Target, a bacterial DUF192 domain-containing protein: MAPSIAPTLLCVRNQTRGTVLCPRAMLARSFRDSTRGLLGRPQLSPDEGMLIEAAPFLPLMWMHTFFMAYPIDIVFLGQDNMVMKIQASLEPWRLSAIVFGARKAIELAAGAALEAKTAEGDFISLKTI

Starting antibody Fv (heavy chain H: and light chain L:, each numbered sequentially; target residues carry no prefix): VH: QVQLQESGPGLVKPSETLSLTCTVSGFISPLDKWHWVRQAPGKGLEWLGVIYYSGKTYYNTPFTSRLTISVDTSKNQFSLKLSSVTAADTAVYYCARTYFYTIKHWGQGTLVTVSS VL: EIVLTQSPDFQSVTPKEKVTITCRASQSVEIFLHWYQQKPDQSPKLLIKHADELFSGIPSRFSGSGSGTDFTLTINSLEAEDAATYYCQQDVSKPITFGQGTKLEIK

The predicted pose of the binder on its target:
């Protein structure tokens, strides 16, 4: 009997602020998942999100909200999981900033970054749950 | 500022349906989750169920056959119906709201007594 | 279903002393454990979310700790207004469950 494959979930904490940024972030497992992000998903619960890692050969991250039905927050992290850029409440049908040096992006319910008091320069911990 | 207020009859006869409404002062967000929690006199808190923006509901196991939770976004209201009540259903009933990860807004509670 | 067991059920304490309340989960709830205060004839009030994050507006004498199955709520220098019943609550899985409560009274 083959085991079912459940998505990898991460608890994303803001270590600098002592807050939870996202309790249940789904790790994107493939390049297709990474490029699609939250596209095509129903409206997120505030406690859900997606962690997207930069491709190893790309020195930047550039996200979009095309075909989204709702706004999202995007938090970009560098190699050491320091917050490099926050795109708060990015409306559907928009492009994010191009963020050179970003190695991860966390897509969240709009308002999640503000609620967790997250700012550029904060350090983020990621823990598999 | 979000405020929650429970309303409905304080007295319900056995075998009838308990019906409560929670009115939300403020905007209902698609991101909110709406709970009903009760507390029998002198007892602890008991979670009854939750409704998500999608309309998805989850009910505590003992209540799955008797409990209906619904939401009316045009009226900023969500409701509880609990059928076939007995004296064991006498409690203070709270409505509550999850806002970013935790239940953080509670109504003031309404006592419902099940008695002949 | 995850059972939360609090200890003690009841404690009578002197003002300005440190109070410790524990909550033990029947299986791991990771950090998804929250603390509420309920005063007589009032609705519950959130104190601590995610084990150790103090909720906005809650006095700093309250703190929380723990992960997995064992959690602690601490009140440093108890004040008279802290007389209440305290509940832990988990939401790692449904059904959402509460501890049985810990009642604190002032001597």
């Amino acid at each position: 009997m083959a085991p079912s494959i459940a998505p990898t979930l991460l608890c994303v904490r803001n270590q600098t602020r002592g807050t939870v940024l996202c309790p249940r972030a789904m790790l994107a497992r493939s390049f297709r998942d990474s490029t699609r992000g939250l596209l095509g998903r129903p409206q997120l619960s505030p406690d859900e999100g997606m962690l997207i890692e930069a491709a190893p050969f790309l020195p930047l991250m550039w996200m979009h909200t095309f075909f989204m039905a709702y706004p999202i927050d995007i938090v970009f992290l560098g190699q050491d999981n320091m917050v490099m850029k926050i795109q708060a409440s990015l409306e559907p049908w928009r492009l994010s900033a191009i963020v050179f040096g970003a190695r991860k992006a966390i897509e969240l319910a709009a308002g999640a970054a503000l609620e967790a008091k997250t700012a550029e320069g904060d350090f983020i911990s990621l823990k598999t749950i | 500022q979000v405020q929650l207020q429970e309303s409905g009859p304080g007295l319900v006869k056995p075998s009838e349906t308990l019906s409560l409404t929670c009115t939300v002062s403020g905007f209902i967000s698609p991101l909110d989750k709406w709970h009903w929690v009760r507390q029998a006199p002198g007892k602890g808190l008991e979670w009854l169920g939750v409704i998500y923006y999608s309309g998805k509901t989850y009910y505590n196991t003992p209540f799955t056959s008797r409990l209906t939770i619904s939401v009316d976004t045009s009226k900023n209201q969500f409701s509880l119906k609990l059928s076939s009540v007995t004296a064991a259903d006498t409690a203070v009933y709270y409505c509550a709201r999850t806002y970013f990860y935790t239940i953080k807004h509670w109504g003031q509670g309404t006592l419902v007594t099940v008695s002949s | 279903e995850i059972v939360l067991t609090q200890s003690p059920d009841f404690q009578s304490v002197t003002p300005k002393e440190k109070v410790t309340i524990t909550c033990r989960a029947s299986q791991s709830v990771e950090i998804f454990l929250h603390w509420y205060q309920q005063k007589p004839d009032q609705s519950p009030k959130l104190l601590i979310k995610h084990a150790d994050e103090l909720f906005s507006g809650i006095p700093s004498r309250f703190s929380g700790s723990g992960s997995g199955t064992d959690f602690t709520l601490t009140i440093n220098s108890l004040e008279a207004e802290d007389a209440a019943t305290y509940y832990c609550q988990q939401d790692v899985s449904k059904p959402i469950t509460f501890g049985q409560g810990t009642k604190l009274e002032i001597k």

All structures and changes in binding described here were computed, and none has been checked by experiment.

## Round 1: L:Glu53

With L:p.Glu53Leu, computed binding went down, and the starting design remained the current lead. In CDR-L2, L:Glu53 had rested against Thr19 and hydrogen-bonded to the backbone of Val20. The variant could not be placed reliably on the target, but a leucine side chain cannot make that bond, which may have contributed.

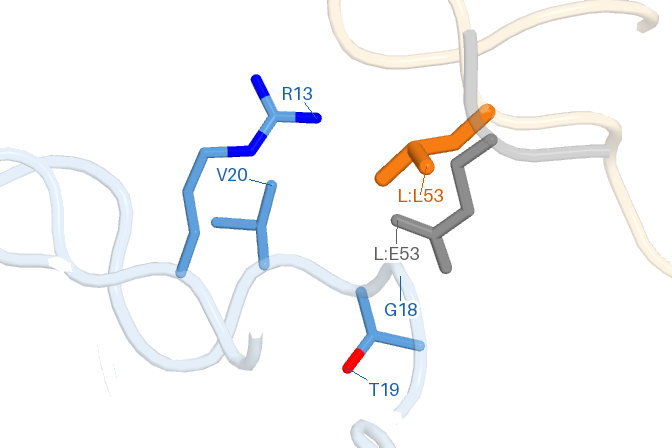
L:p.Glu53Leu beside Thr19 and Val20, with the old side chain in gray, the new one in orange and target residues in blue. Only one of the repeated predictions is pictured each time, with dashes for its possible hydrogen bonds; a bond that most other predictions lack is treated as absent in the text.

## Round 2: H:Leu31 and L:Glu53

Pairing H:p.Leu31Ile with L:p.Glu53Met left computed binding about level, so neither was kept. In CDR-H1, isoleucine retained leucine's contact with Pro46 but not with Ala109. Methionine gave up the hydrogen bond while lying against Thr19 and Val20, and H:Tyr101 stopped packing against Leu21. The bond to Val20 thus appeared dispensable in this combination.

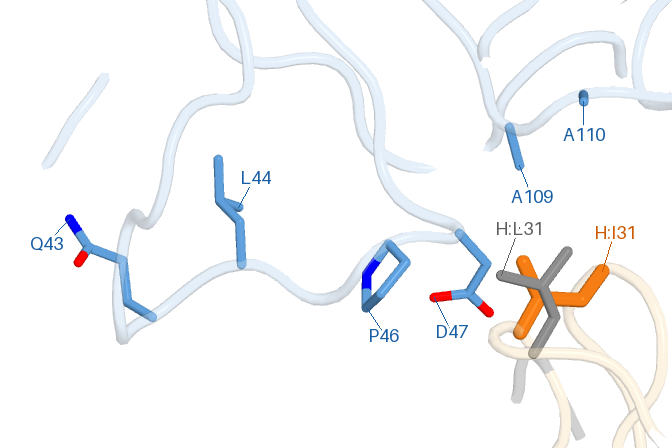
H:p.Leu31Ile near Pro46 and Ala109.

## Round 3: L:His50 and L:Asp52

The variant carrying L:p.His50Arg and L:p.Asp52Arg was predicted to bind far worse and was set aside. L:His50 had touched Val20, and L:Asp52 had formed a salt bridge with Arg13. No dependable pose emerged, although repulsion between Arg13 and the bulky, positive replacements was a plausible cause.

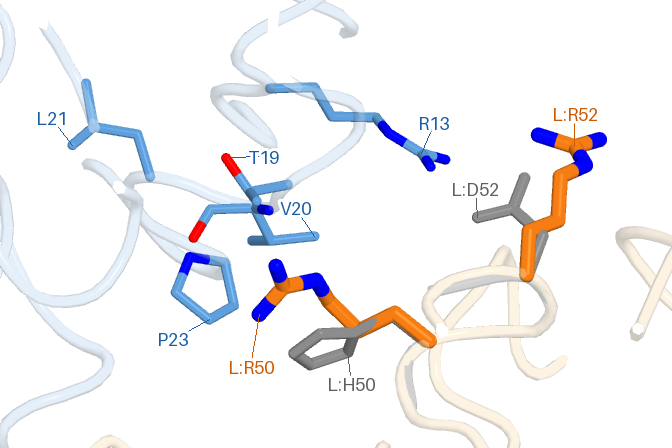
L:p.His50Arg and L:p.Asp52Arg, overlaid on the current lead's pose near Arg13 and Val20.

## Round 4: H:Tyr52 and L:Phe32

With H:p.Tyr52Arg and L:p.Phe32Ile, computed binding went up, and this variant became the current lead. In CDR-H2, H:Tyr52 had made no consistent contact, whereas arginine grazed Ser45, Pro46 and Asp47. In CDR-L1, isoleucine kept phenylalanine's contact with Pro23 and exchanged Ile129 for Arg24. Meanwhile, H:Tyr101 lost its packing against Leu21 and Pro46. A positive charge near Asp47 may have helped, but neither mutation was tested alone.

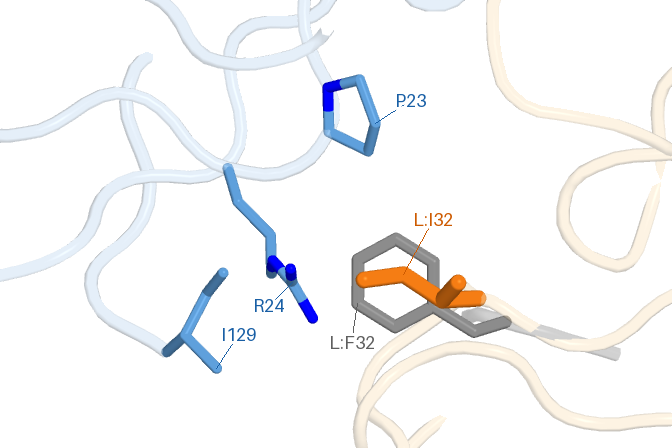
L:p.Phe32Ile among Pro23, Arg24 and Ile129.

## Round 5: H:Arg52 and H:Tyr101

Combining H:p.Arg52Leu with H:p.Tyr101Val sent computed binding sharply down, and the current lead stood. H:Tyr101, in CDR-H3, had hydrogen-bonded to the Leu21 backbone and lain against Cys22, Pro23 and Asp47. The variant's placement was uncertain, and losing the long aromatic side chain, the charge near Asp47 or both could have been responsible.

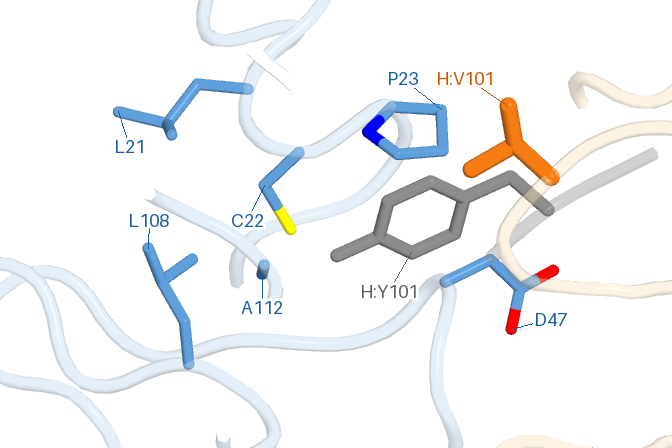
H:p.Tyr101Val beside Leu21, Cys22, Pro23 and Asp47.

## Round 6: H:Tyr101

The H:p.Tyr101His variant was predicted to bind worse and was not retained. Histidine touched Pro23 and Pro46 and hydrogen-bonded to Asp47, but the Leu21 bond and Cys22 contact disappeared. Elsewhere, H:Leu31 met Gln43, and L:Asp91 came close to the similarly charged Asp47. The shorter ring seemed unable to span the site as tyrosine had.

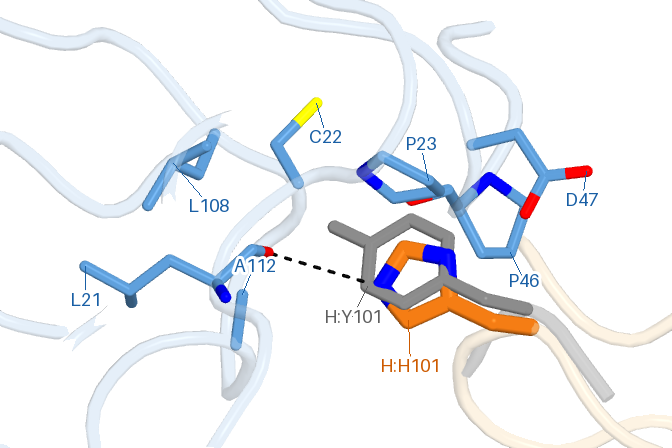
H:p.Tyr101His with Leu21, Pro23, Pro46 and Asp47.

## Round 7: H:Leu31 and H:Lys104

Together, H:p.Leu31Thr and H:p.Lys104Arg gave a design predicted to bind better, which took over as the current lead. Threonine touched Pro46 and Ala109 just as leucine had, and arginine preserved the salt bridge from CDR-H3 to Glu115, on a target helix. These unchanged contacts did not explain the gain or show which mutation supplied it.

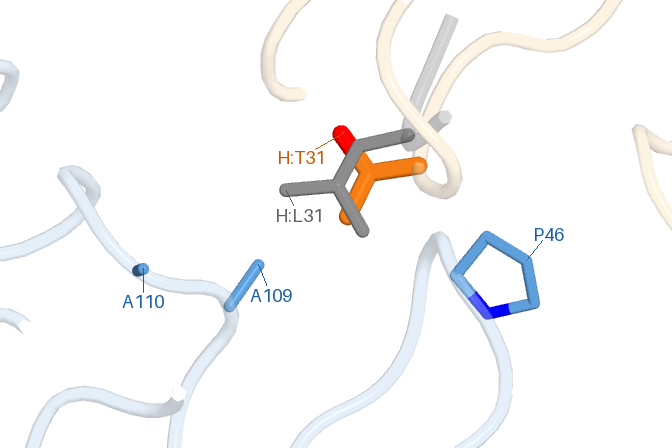
H:p.Leu31Thr next to Pro46, Ala109 and Ala110.

## Round 8: H:Tyr101

After H:p.Tyr101Pro, computed binding went down steeply, and the mutation was dropped. No trustworthy pose was found. Proline could not offer tyrosine's side-chain bond to Leu21 or its broad surface against Cys22, Pro23 and Asp47. Because proline restricts the backbone, it may also have reshaped CDR-H3.

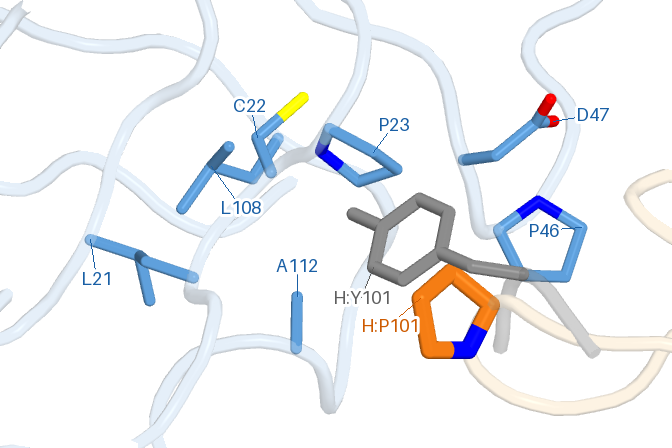
H:p.Tyr101Pro near Leu21, Cys22, Pro23 and Asp47.

## Round 9: H:Phe100

After H:p.Phe100Leu, computed binding went up, making this variant the current lead. Leucine covered the same residues as phenylalanine: Gly111 and the helical Ala112 and Glu115. The differences lay elsewhere. H:Tyr101 gained contact with Glu48 and traded its bond to the Leu21 backbone for one to the Ala109 backbone, while L:Glu53 regained the bond to Val20 seen in the starting design. The smaller hydrophobic side chain may have let the surrounding interface settle more favorably.

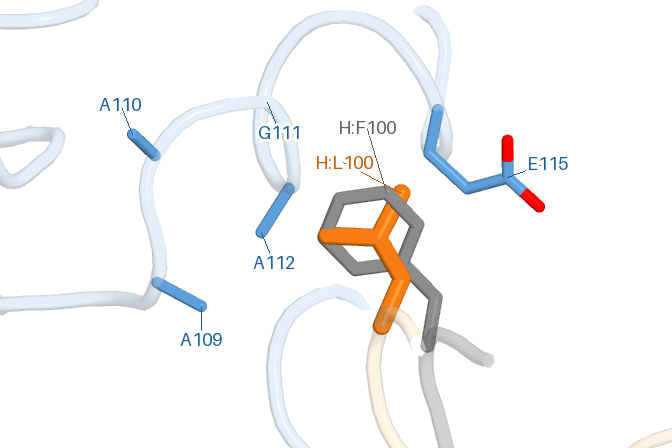
H:p.Phe100Leu against Gly111, Ala112 and Glu115.

## Round 10: H:Pro30 and H:Leu100

A design with H:p.Pro30Val and H:p.Leu100Asp was predicted to bind far worse, leaving the current lead in place. H:Pro30 had rested on Tyr70, and H:Leu100 on Gly111, Ala112 and Glu115. Without a reliable pose, the explanation was tentative: aspartate would bring a negative charge toward Glu115, and removing proline might loosen CDR-H1.

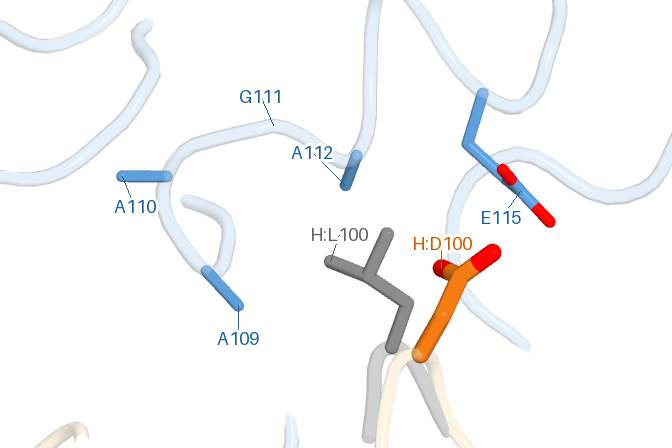
H:p.Leu100Asp, superimposed on the current lead's pose beside Gly111, Ala112 and Glu115.

## Round 11: H:Tyr101

Made alone, H:p.Tyr101Val drove computed binding far down and was rejected. Valine touched Pro23 and Asp47 but lost tyrosine's packing against Cys22 and Glu48, along with its hydrogen bonds to the Glu48 and Ala109 backbones. A new salt bridge between L:Glu30 and Arg24 evidently did not compensate. The result suggested that valine's short reach had also mattered in round 5.

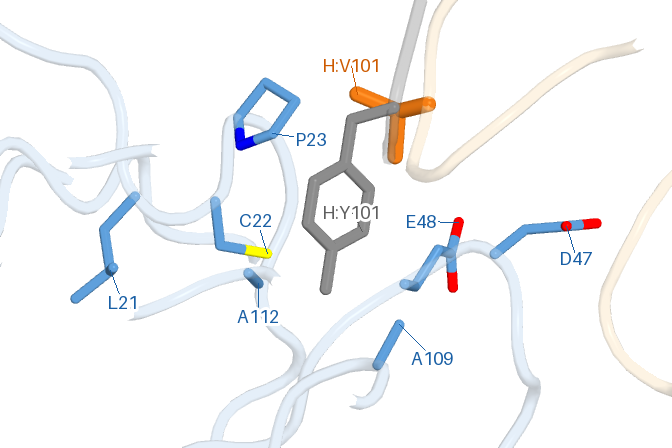
H:p.Tyr101Val among Cys22, Pro23, Asp47, Glu48 and Ala109.

## Round 12: H:Thr31 and H:Leu100

When H:p.Thr31Ile accompanied H:p.Leu100Ser, the design was predicted to bind much worse, and neither mutation was carried forward. Isoleucine contacted Ala109, whereas threonine in the current lead touched Tyr70. Serine reached only Glu115, giving up Gly111 and Ala112. The loss of that hydrophobic cover was a likely cause, though it could not be separated from the change in CDR-H1.

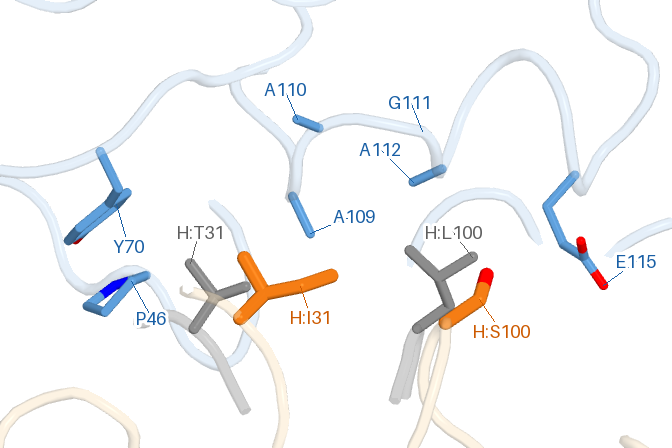
H:p.Thr31Ile and H:p.Leu100Ser with Tyr70, Ala109, Gly111, Ala112 and Glu115.

## Round 13: H:Leu100 and H:Tyr101

With H:p.Leu100Phe and H:p.Tyr101Phe, computed binding went down, so the current lead was kept. H:Phe100 met the same residues as leucine. H:Phe101 held on to Cys22 and Pro23 and exchanged Glu48 for Asp47, but the backbone hydrogen bonds were gone. The missing hydroxyl may have mattered, yet reversing round 9 could itself have explained the decline.

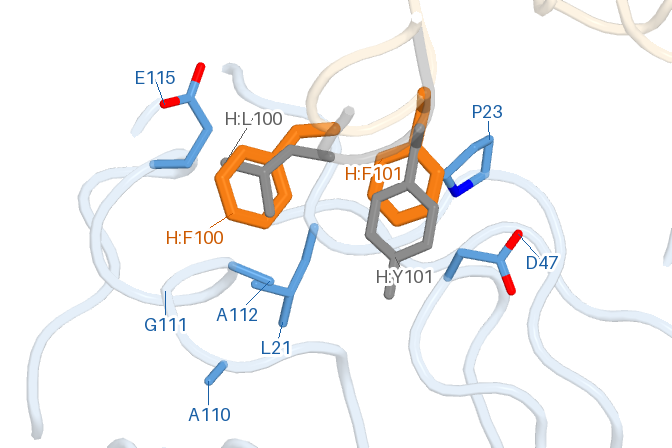
H:p.Leu100Phe and H:p.Tyr101Phe near Pro23, Asp47, Gly111, Ala112 and Glu115.

## Round 14: H:Thr31

The H:p.Thr31Tyr variant was predicted to bind worse and was not adopted. Tyrosine kept the Tyr70 contact, added Ile72, Ala109 and Ala110, and hydrogen-bonded to the Pro71 backbone. These contacts did not account for the decline, a reminder that a larger footprint need not improve predicted binding.

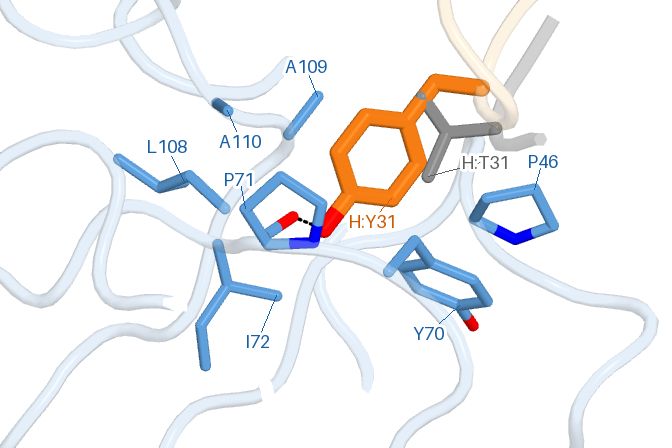
H:p.Thr31Tyr beside Tyr70, Pro71, Ile72, Ala109 and Ala110.

## The resulting design and the target's preferences

The best design overall was the lead from round 9: VH: QVQLQESGPGLVKPSETLSLTCTVSGFISPTDKWHWVRQAPGKGLEWLGVIRYSGKTYYNTPFTSRLTISVDTSKNQFSLKLSSVTAADTAVYYCARTYLYTIRHWGQGTLVTVSS VL: EIVLTQSPDFQSVTPKEKVTITCRASQSVEIILHWYQQKPDQSPKLLIKHADELFSGIPSRFSGSGSGTDFTLTINSLEAEDAATYYCQQDVSKPITFGQGTKLEIK

It carried H:p.Leu31Thr, H:p.Tyr52Arg, H:p.Phe100Leu, H:p.Lys104Arg and L:p.Phe32Ile. It was predicted to bind far better than the starting design, and its interface was modeled with confidence.

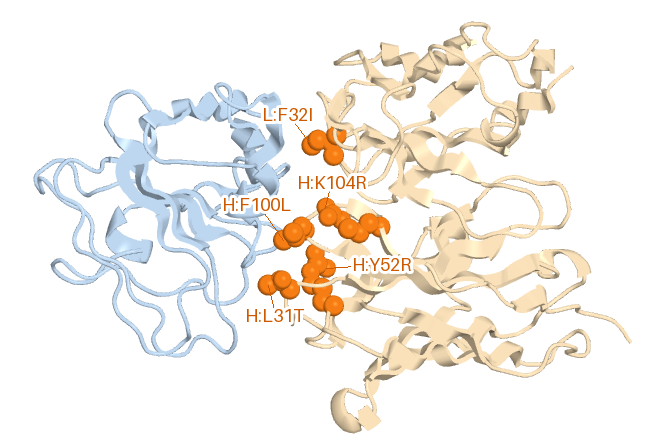
The whole complex, with the target in pale blue, the binder in pale orange and side chains that differ from the start as orange spheres.

In CDR-H3, the predictions favored a medium-sized hydrophobic residue, H:Leu100, over Gly111 and Ala112, and a long aromatic residue capable of hydrogen bonding, H:Tyr101, spanning Cys22, Pro23, Glu48 and Ala109. Around them, positive side chains met the target's acids: H:Lys33 paired with Glu48, H:Arg52 with Asp47, and both H:Arg104 and L:Lys49 with Glu115. The compact H:Pro30 and H:Thr31 rested on Tyr70, L:Ile32 covered Pro23, and L:His50 and L:Glu53 lay along the strand containing Val20.

The predictions disfavored histidine, valine or proline in place of H:Tyr101, tyrosine in place of H:Thr31, and leucine in place of L:Glu53. On the less direct evidence of paired mutations, they also argued against replacing H:Leu100 with a small polar or acidic residue, and against placing arginines in CDR-L2 near Arg13.